# Substitutions in a minibinder against a thiamine pyrophosphate enzyme

The target is a bacterial thiamine pyrophosphate enzyme N-terminal TPP-binding domain-containing protein.

Target sequence: MEWLKEHKENARKFSAALKKEGFNFFTGVPCSLLGALIEDLSKKKGACYIPAVREDAAFGTAGGAYLAGKLPAVLIQNSGLGYSLNVLTSFNLIYKIPVLCIVGFRGHGPDAPEHLVMGKSCLKILEDVGIGTMVPEKETLNEALARAKKVMTEKKEPFAIFIKKGIFGA

Starting binder sequence: SVWSEEEYQRRLNEMIQRLLAKLKARVKEIMDEYADDEERQAAEIAQAVEDHLAVQAYYENKITRAARGE

In silico complex, binder last:
């Protein structure tokens, strides 16, 4: 149970950092690697986490929210990037609509066989379409967030922070 | 091609900006209308963006065909 308490503490700190940076619209599709973060965001008044039916819908909602003056983050598993590339490349990148992608990094290290392909490929896929990425440790989460915010603000581009197993969930 | 590349790009950009302005207005309406129903609000915004992408694809094709004299 010590790791569960650690995951909740990490999530509380990062949720606070997100809100301090002005993030005020959260959506996504549940992912066990992000569980403590989703739970923390679901408990807060105001900018609560709102589940979407599918990853592309989550990015659609986030893009619309940005147009309406919100600063959005989308929480997904890396396999959901496949659903999301059309929205990211044909909407976000073309129109300069930033979004923070908080991505549970399945297939990074030991994982079920069905995650091996995206675990090996997802960073390159995003980089090839022009979306910046970082894979922080728990101690460098705030550094990754600051870099993401800088890219989103200065370039108006999506940015993805990949969350390894053991930071916000198992 | 009936149009110069510059004229083609200009007309595409004008169409895109008009459609984006309509989407912005629609999203603001949705946020106001569903201020107390966050799940419905999110679903309606997702639908509005999906509709926008379909309309954009339709008009991009129409402008491209006009630029070619089709």
């Amino acid at each position: 149970m010590e790791w569960l308490k650690e995951h909740k503490e990490n999530a509380r700190k990062f949720s606070a950092a997100l809100k301090k940076e002005g993030f005020n619209f959260f959506t996504g599709v549940p992912c066990s690697l992000l569980g403590a973060l989703i739970e923390d965001l679901s408990k807060k008044k105001g900018a609560c986490y709102i589940p979407a039916v599918r990853e592309d819908a989550a990015f659609g909602t986030a893009g619309g929210a940005y147009l309406a003056g919100k600063l959005p983050a989308v929480l997904i598993q890396n396999s959901g990037l496949g659903y999301s590339l059309n929205v990211l490349t044909s909407f976000n990148l073309i129109y300069k609509i930033p979004v923070l992608c908080i991505v549970g990094f399945r297939g990074h290290g030991p994982d079920a066989p069905e995650h091996l392909v995206m675990g090996k490929s997802c960073l390159k896929i995003l980089e090839d379409v022009g979306i910046g990425t970082m894979v922080p440790e728990k101690e460098t989460l705030n550094e990754a967030l600051a870099r993401a915010k800088k890219v989103m603000t200065e370039k108006k581009e999506p940015f993805a922070i990949f969350i390894k197993k053991g930071i916000f969930g198992a | 091609s009936v149009w110069s590349e510059e004229e083609y790009q200009r007309r595409l950009n004008e169409m895109i900006q008009r459609l984006l302005a309509k989407l912005k207005a629609r999203v603001k309406e949705i946020m106001d209308e569903y201020a107390d129903d966050e799940e419905r609000q999110a679903a309606e915004i997702a639908q509005a963006v999906e509709d926008h992408l379909a309309v954009q694809a339709y008009y991009e094709n129409k402008i491209t065909r006009a630029a070619r004299g089709e």

All structures and effects on binding described here are computed predictions, not laboratory measurements.

## Mutant 1

Problem: What happens on changing alanine 46 to valine in the binder's second helix?

Solution: Predicted affinity is lower. Ala46 rests against target Ala57, whereas with valine the binder cannot be placed reliably. The branched side chain probably needs more room than this spot offers, and alanine stays.

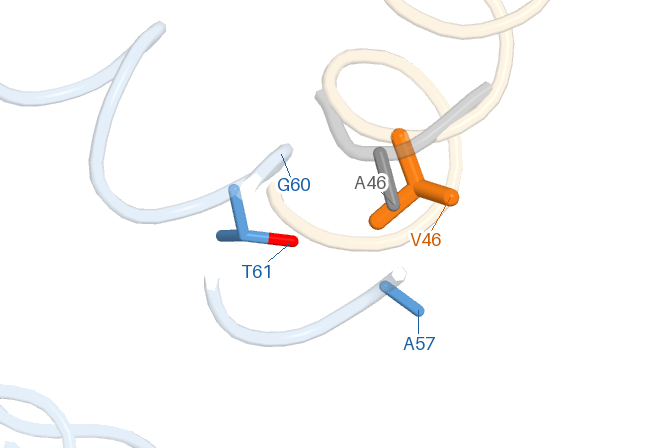
Alanine 46 to valine near target Ala57, Gly60 and Thr61, with the old side chain gray, the new orange and target residues blue. Each close-up shows one of several predicted models, with close polar atoms joined by dashes; the discussion ignores those that don't recur across predictions.

## Mutant 2

Problem: Does changing arginine 10 to glutamate in the first helix matter?

Solution: The substitution is predicted to be tolerated, without benefit. Neither residue makes a lasting contact with the target, which may explain why reversing the charge matters so little. Arg10 remains.

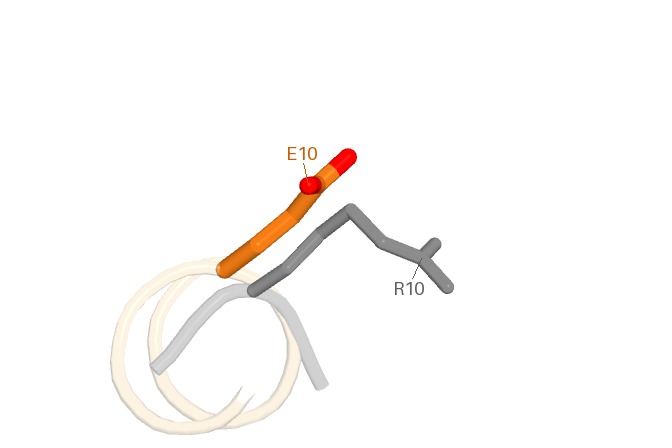
Arginine 10 to glutamate, with no target residue close enough to draw.

## Mutant 3

Problem: How does lysine 24 to arginine, in the first helix, fare?

Solution: Predicted affinity is about the same. Lysine lies against target Leu67, while arginine hydrogen-bonds to that residue's backbone. The trade appears even, so the parent sequence, the best design so far, keeps lysine.

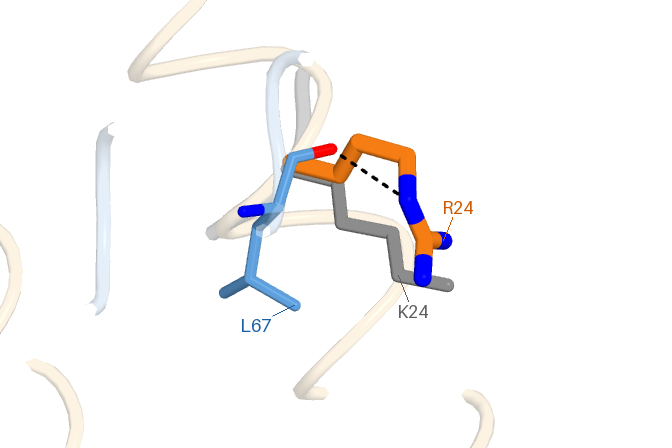
Lysine 24 to arginine beside target Leu67.

## Mutant 4

Problem: What follows from changing leucine 53 to glutamate in the second helix?

Solution: This is predicted to impair binding. Leucine contacts target Phe91, but the mutant has no dependable modelled placement. Putting a carboxylate against an aromatic ring probably strips away its water without compensation. Leucine stays.

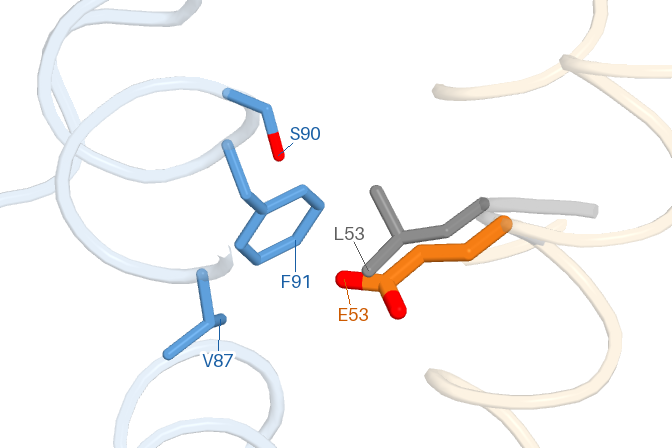
Leucine 53 to glutamate near target Val87, Ser90 and Phe91.

## Mutant 5

Problem: What does valine 27 to serine do in the first helix?

Solution: Little change in affinity is expected. Both residues sit against target Gly64, suggesting that a small polar side chain also fits here. The parent sequence retains valine.

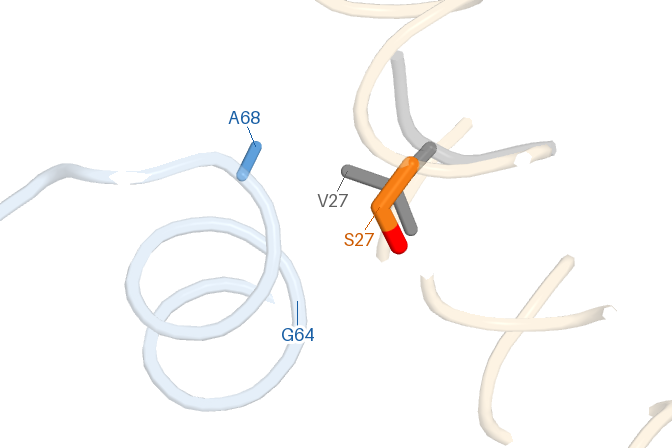
Valine 27 to serine near target Gly64 and Ala68.

## Mutant 6

Problem: What is the effect of glutamate 38 to proline in the second helix?

Solution: It is expected to enhance affinity, and Pro38 enters the parent sequence. Both residues touch target Ile50. Proline's nonpolar ring may suit isoleucine better than a charged side chain does, and its rigidity may steady the early part of the helix.

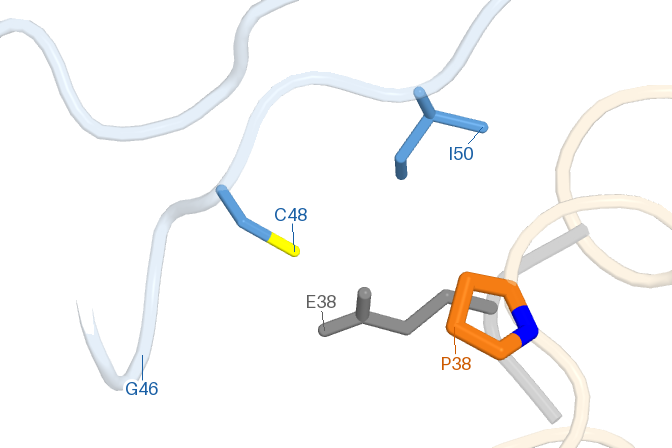
Glutamate 38 to proline near target Gly46, Cys48 and Ile50.

## Mutant 7

Problem: How does the binder respond to lysine 28 to leucine in the first helix?

Solution: Predicted affinity is higher, so Leu28 is carried forward. Like lysine, it meets target Ala68, although binder Val27 loses its contact with that residue. Leucine plausibly makes a better hydrophobic partner for the alanine's methyl group.

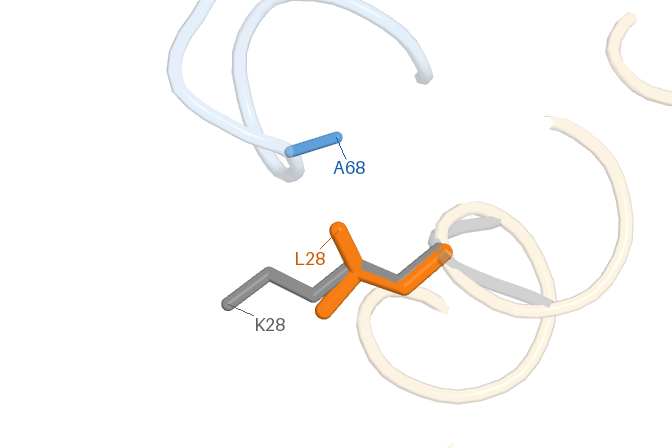
Lysine 28 to leucine beside target Ala68.

## Mutant 8

Problem: What comes of changing alanine 42 to glycine in the second helix?

Solution: The change is predicted to be neutral and is not kept. The hydrogen bond to target Thr61 comes from this residue's backbone and survives, so the methyl group seems dispensable.

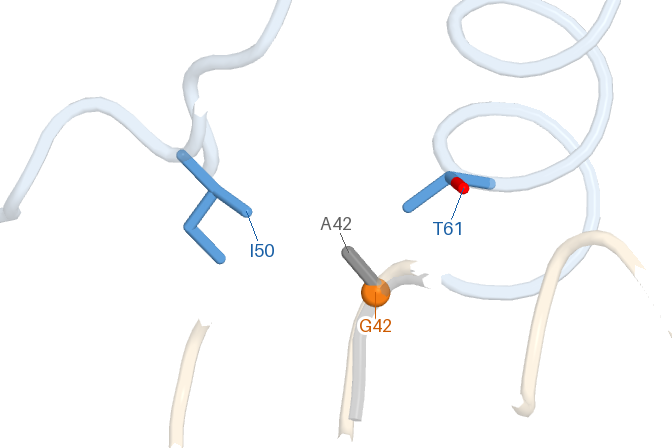
Alanine 42 to glycine near target Ile50 and Thr61.

## Mutant 9

Problem: What about leucine 28 to aspartate in the first helix?

Solution: Aspartate is expected to hurt. It only grazes target Ala68, which leucine lies against, and binder Lys24 loses contact with target Leu67. A short, charged side chain seems ill suited to this nonpolar patch. Leu28 remains.

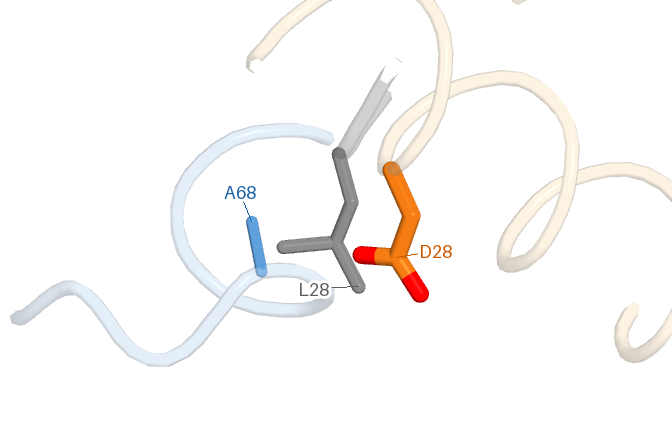
Leucine 28 to aspartate beside target Ala68.

## Mutant 10

Problem: How does isoleucine 16 to arginine, in the first helix, affect binding?

Solution: It is predicted to improve binding and joins the parent sequence. Isoleucine touches only target Tyr95, while arginine also reaches Ile94, probably thanks to its length. Binder Gln56 gains a hydrogen bond to the backbone of target Ser90, which may contribute too.

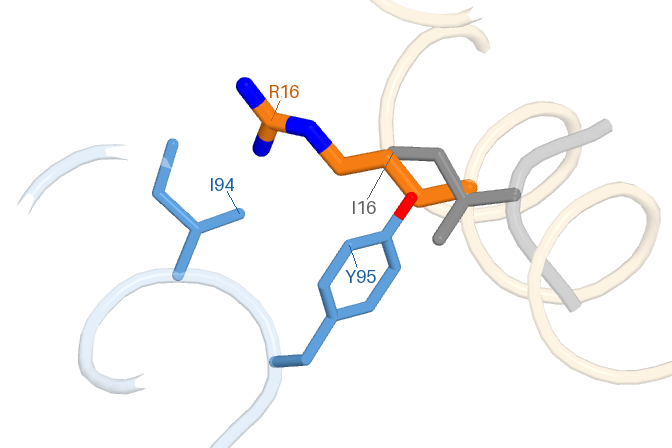
Isoleucine 16 to arginine near target Ile94 and Tyr95.

## Mutant 11

Problem: What results from alanine 42 to lysine in the second helix?

Solution: The substitution is predicted to be severely damaging. Lysine preserves the backbone hydrogen bond to target Thr61 and adds packing against Ile50 and Thr61. Since alanine and glycine both fit, the likely trouble is bulk and charge in a confined space. Alanine stays.

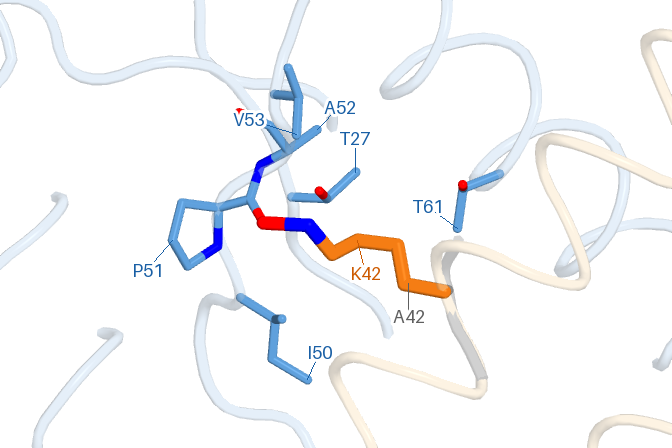
Alanine 42 to lysine among target Thr27, Ile50, Pro51, Ala52, Val53 and Thr61.

## Mutant 12

Problem: How does valine 27 to serine behave in the current parent sequence?

Solution: Again, predicted affinity hardly moves. Serine maintains the contact with target Gly64, and binder Met31 gains one with target Phe25, to no evident advantage. Valine is retained.

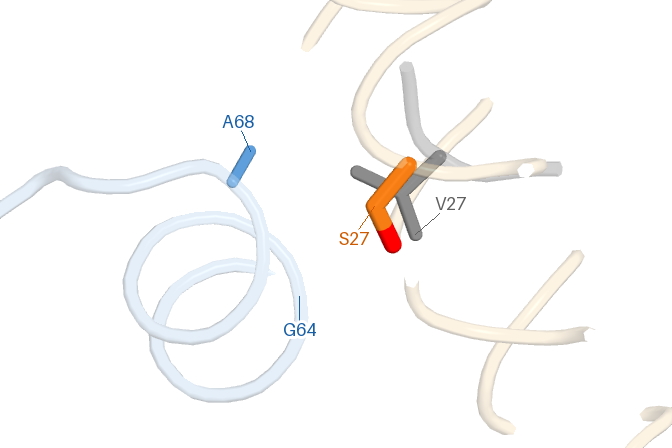
Valine 27 to serine beside target Gly64 and Ala68.

## Mutant 13

Problem: What does glutamine 56 to arginine do in the second helix?

Solution: Arginine is predicted to be advantageous and is adopted. Both residues hydrogen-bond to target Tyr95 and the Ser90 backbone, and glutamine's packing against Tyr95 is lost, so the contacts alone do not explain the gain. Arginine's charged group may be a stronger donor to the backbone carbonyl.

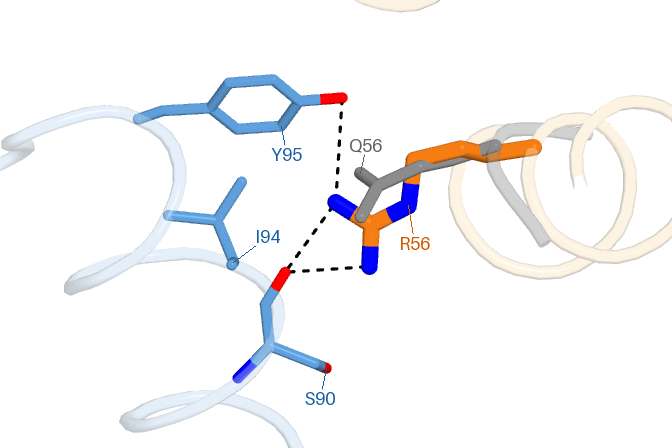
Glutamine 56 to arginine near target Ser90, Ile94 and Tyr95.

## Mutant 14

Problem: How does valine 27 to leucine, in the first helix, compare?

Solution: It is expected to reduce affinity. Leucine touches target Leu67 as well as Gly64, but binder Arg16 loses target Ile94 and Tyr95, and binder Met31 loses target Ala65. The larger side chain may prop the helix away from the surface. Val27 stays.

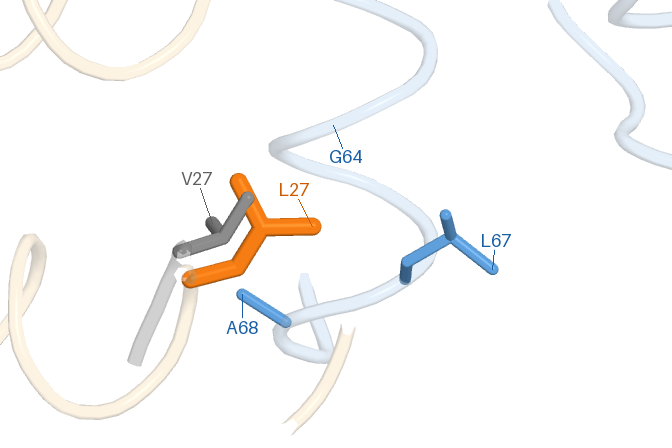
Valine 27 to leucine near target Gly64, Leu67 and Ala68.

## Mutant 15

Problem: What happens with valine 49 to phenylalanine in the second helix?

Solution: Predicted affinity falls, so valine remains. Phenylalanine keeps valine's contacts with target Gly60 and Phe91 and adds Val87. Elsewhere, binder Leu20 reaches target Phe91 and binder Arg56 gains a hydrogen bond to Ser90, but binder Arg16 and Leu53 part from Ile94 and Phe91, respectively. The bulky ring seems to disturb more useful packing than it creates.

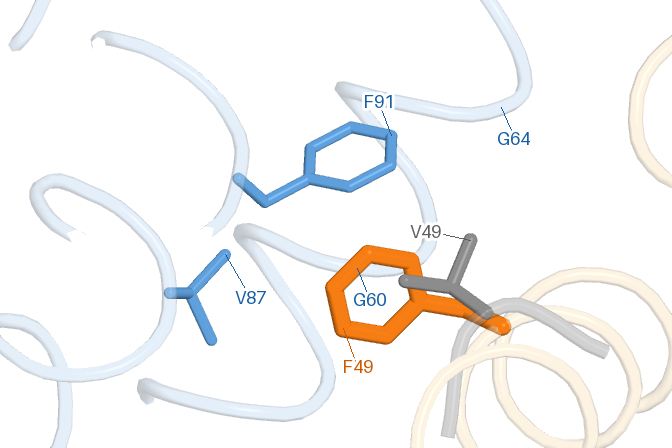
Valine 49 to phenylalanine among target Gly60, Gly64, Val87 and Phe91.

## Mutant 16

Problem: What follows from arginine 56 to glutamate in the second helix?

Solution: Binding is predicted to be impaired. Glutamate still hydrogen-bonds to target Tyr95 and also lies against it, but the bond to the Ser90 backbone disappears. A carboxylate cannot donate to a carbonyl as glutamine and arginine can, which probably explains the result. Arg56 is kept.

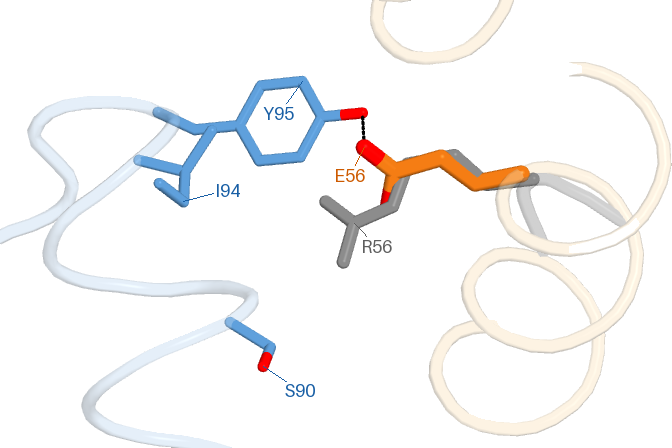
Arginine 56 to glutamate near target Ser90, Ile94 and Tyr95.

## Mutant 17

Problem: What is the effect of glutamate 44 to alanine in the second helix?

Solution: It is expected neither to help nor to hurt, presumably because neither residue consistently touches the target. The parent sequence is unchanged.

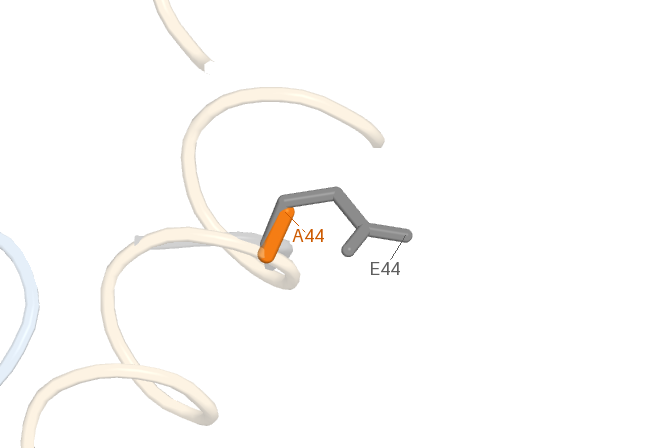
Glutamate 44 to alanine, with no target residue near enough to show.

## What the target wants from a binder

The best design is mutant 13, which combines Arg16, Leu28, Pro38 and Arg56 and has a far higher predicted affinity than the start.

Final binder sequence: SVWSEEEYQRRLNEMRQRLLAKLKARVLEIMDEYADDPERQAAEIAQAVEDHLAVRAYYENKITRAARGE

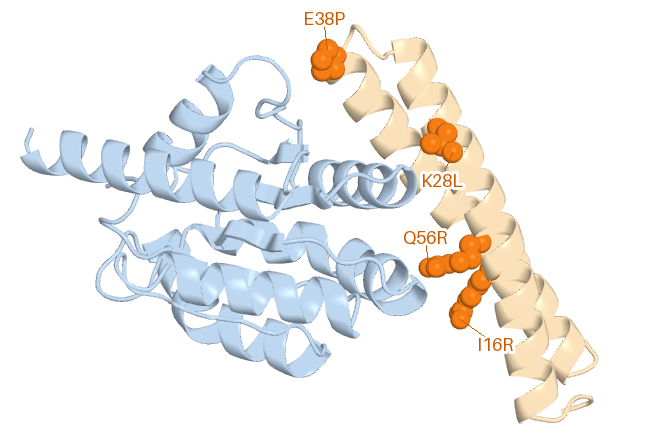
The final complex, with the target pale blue, the binder pale orange and side chains that differ from the start as orange spheres.

The predictions favor a largely nonpolar face across both helices. Binder Leu20, Leu23, Ile45, Val49 and Leu53 cover the target surface around Gly60, Gly64, Leu67, Phe91 and Tyr95, while binder Met31 meets Ala65 and Ala68. Leucine is preferred at 28, against target Ala68, and proline at 38, against target Ile50.

Around target Tyr95, which binder His52 hydrogen-bonds, the predictions favor reach and hydrogen-bond donors: arginine at 16 extends to target Ile94, and arginine at 56 bonds to Tyr95 and the Ser90 backbone.

Closely fitted binder positions do best with compact residues: valine or serine at 27, alanine or glycine at 42, alanine at 46 and valine at 49. Positions 10 and 44 tolerate the substitutions tried. The predictions argue against negative charge at 28, 53 or 56, and against extra bulk at the compact positions, even when it adds contacts.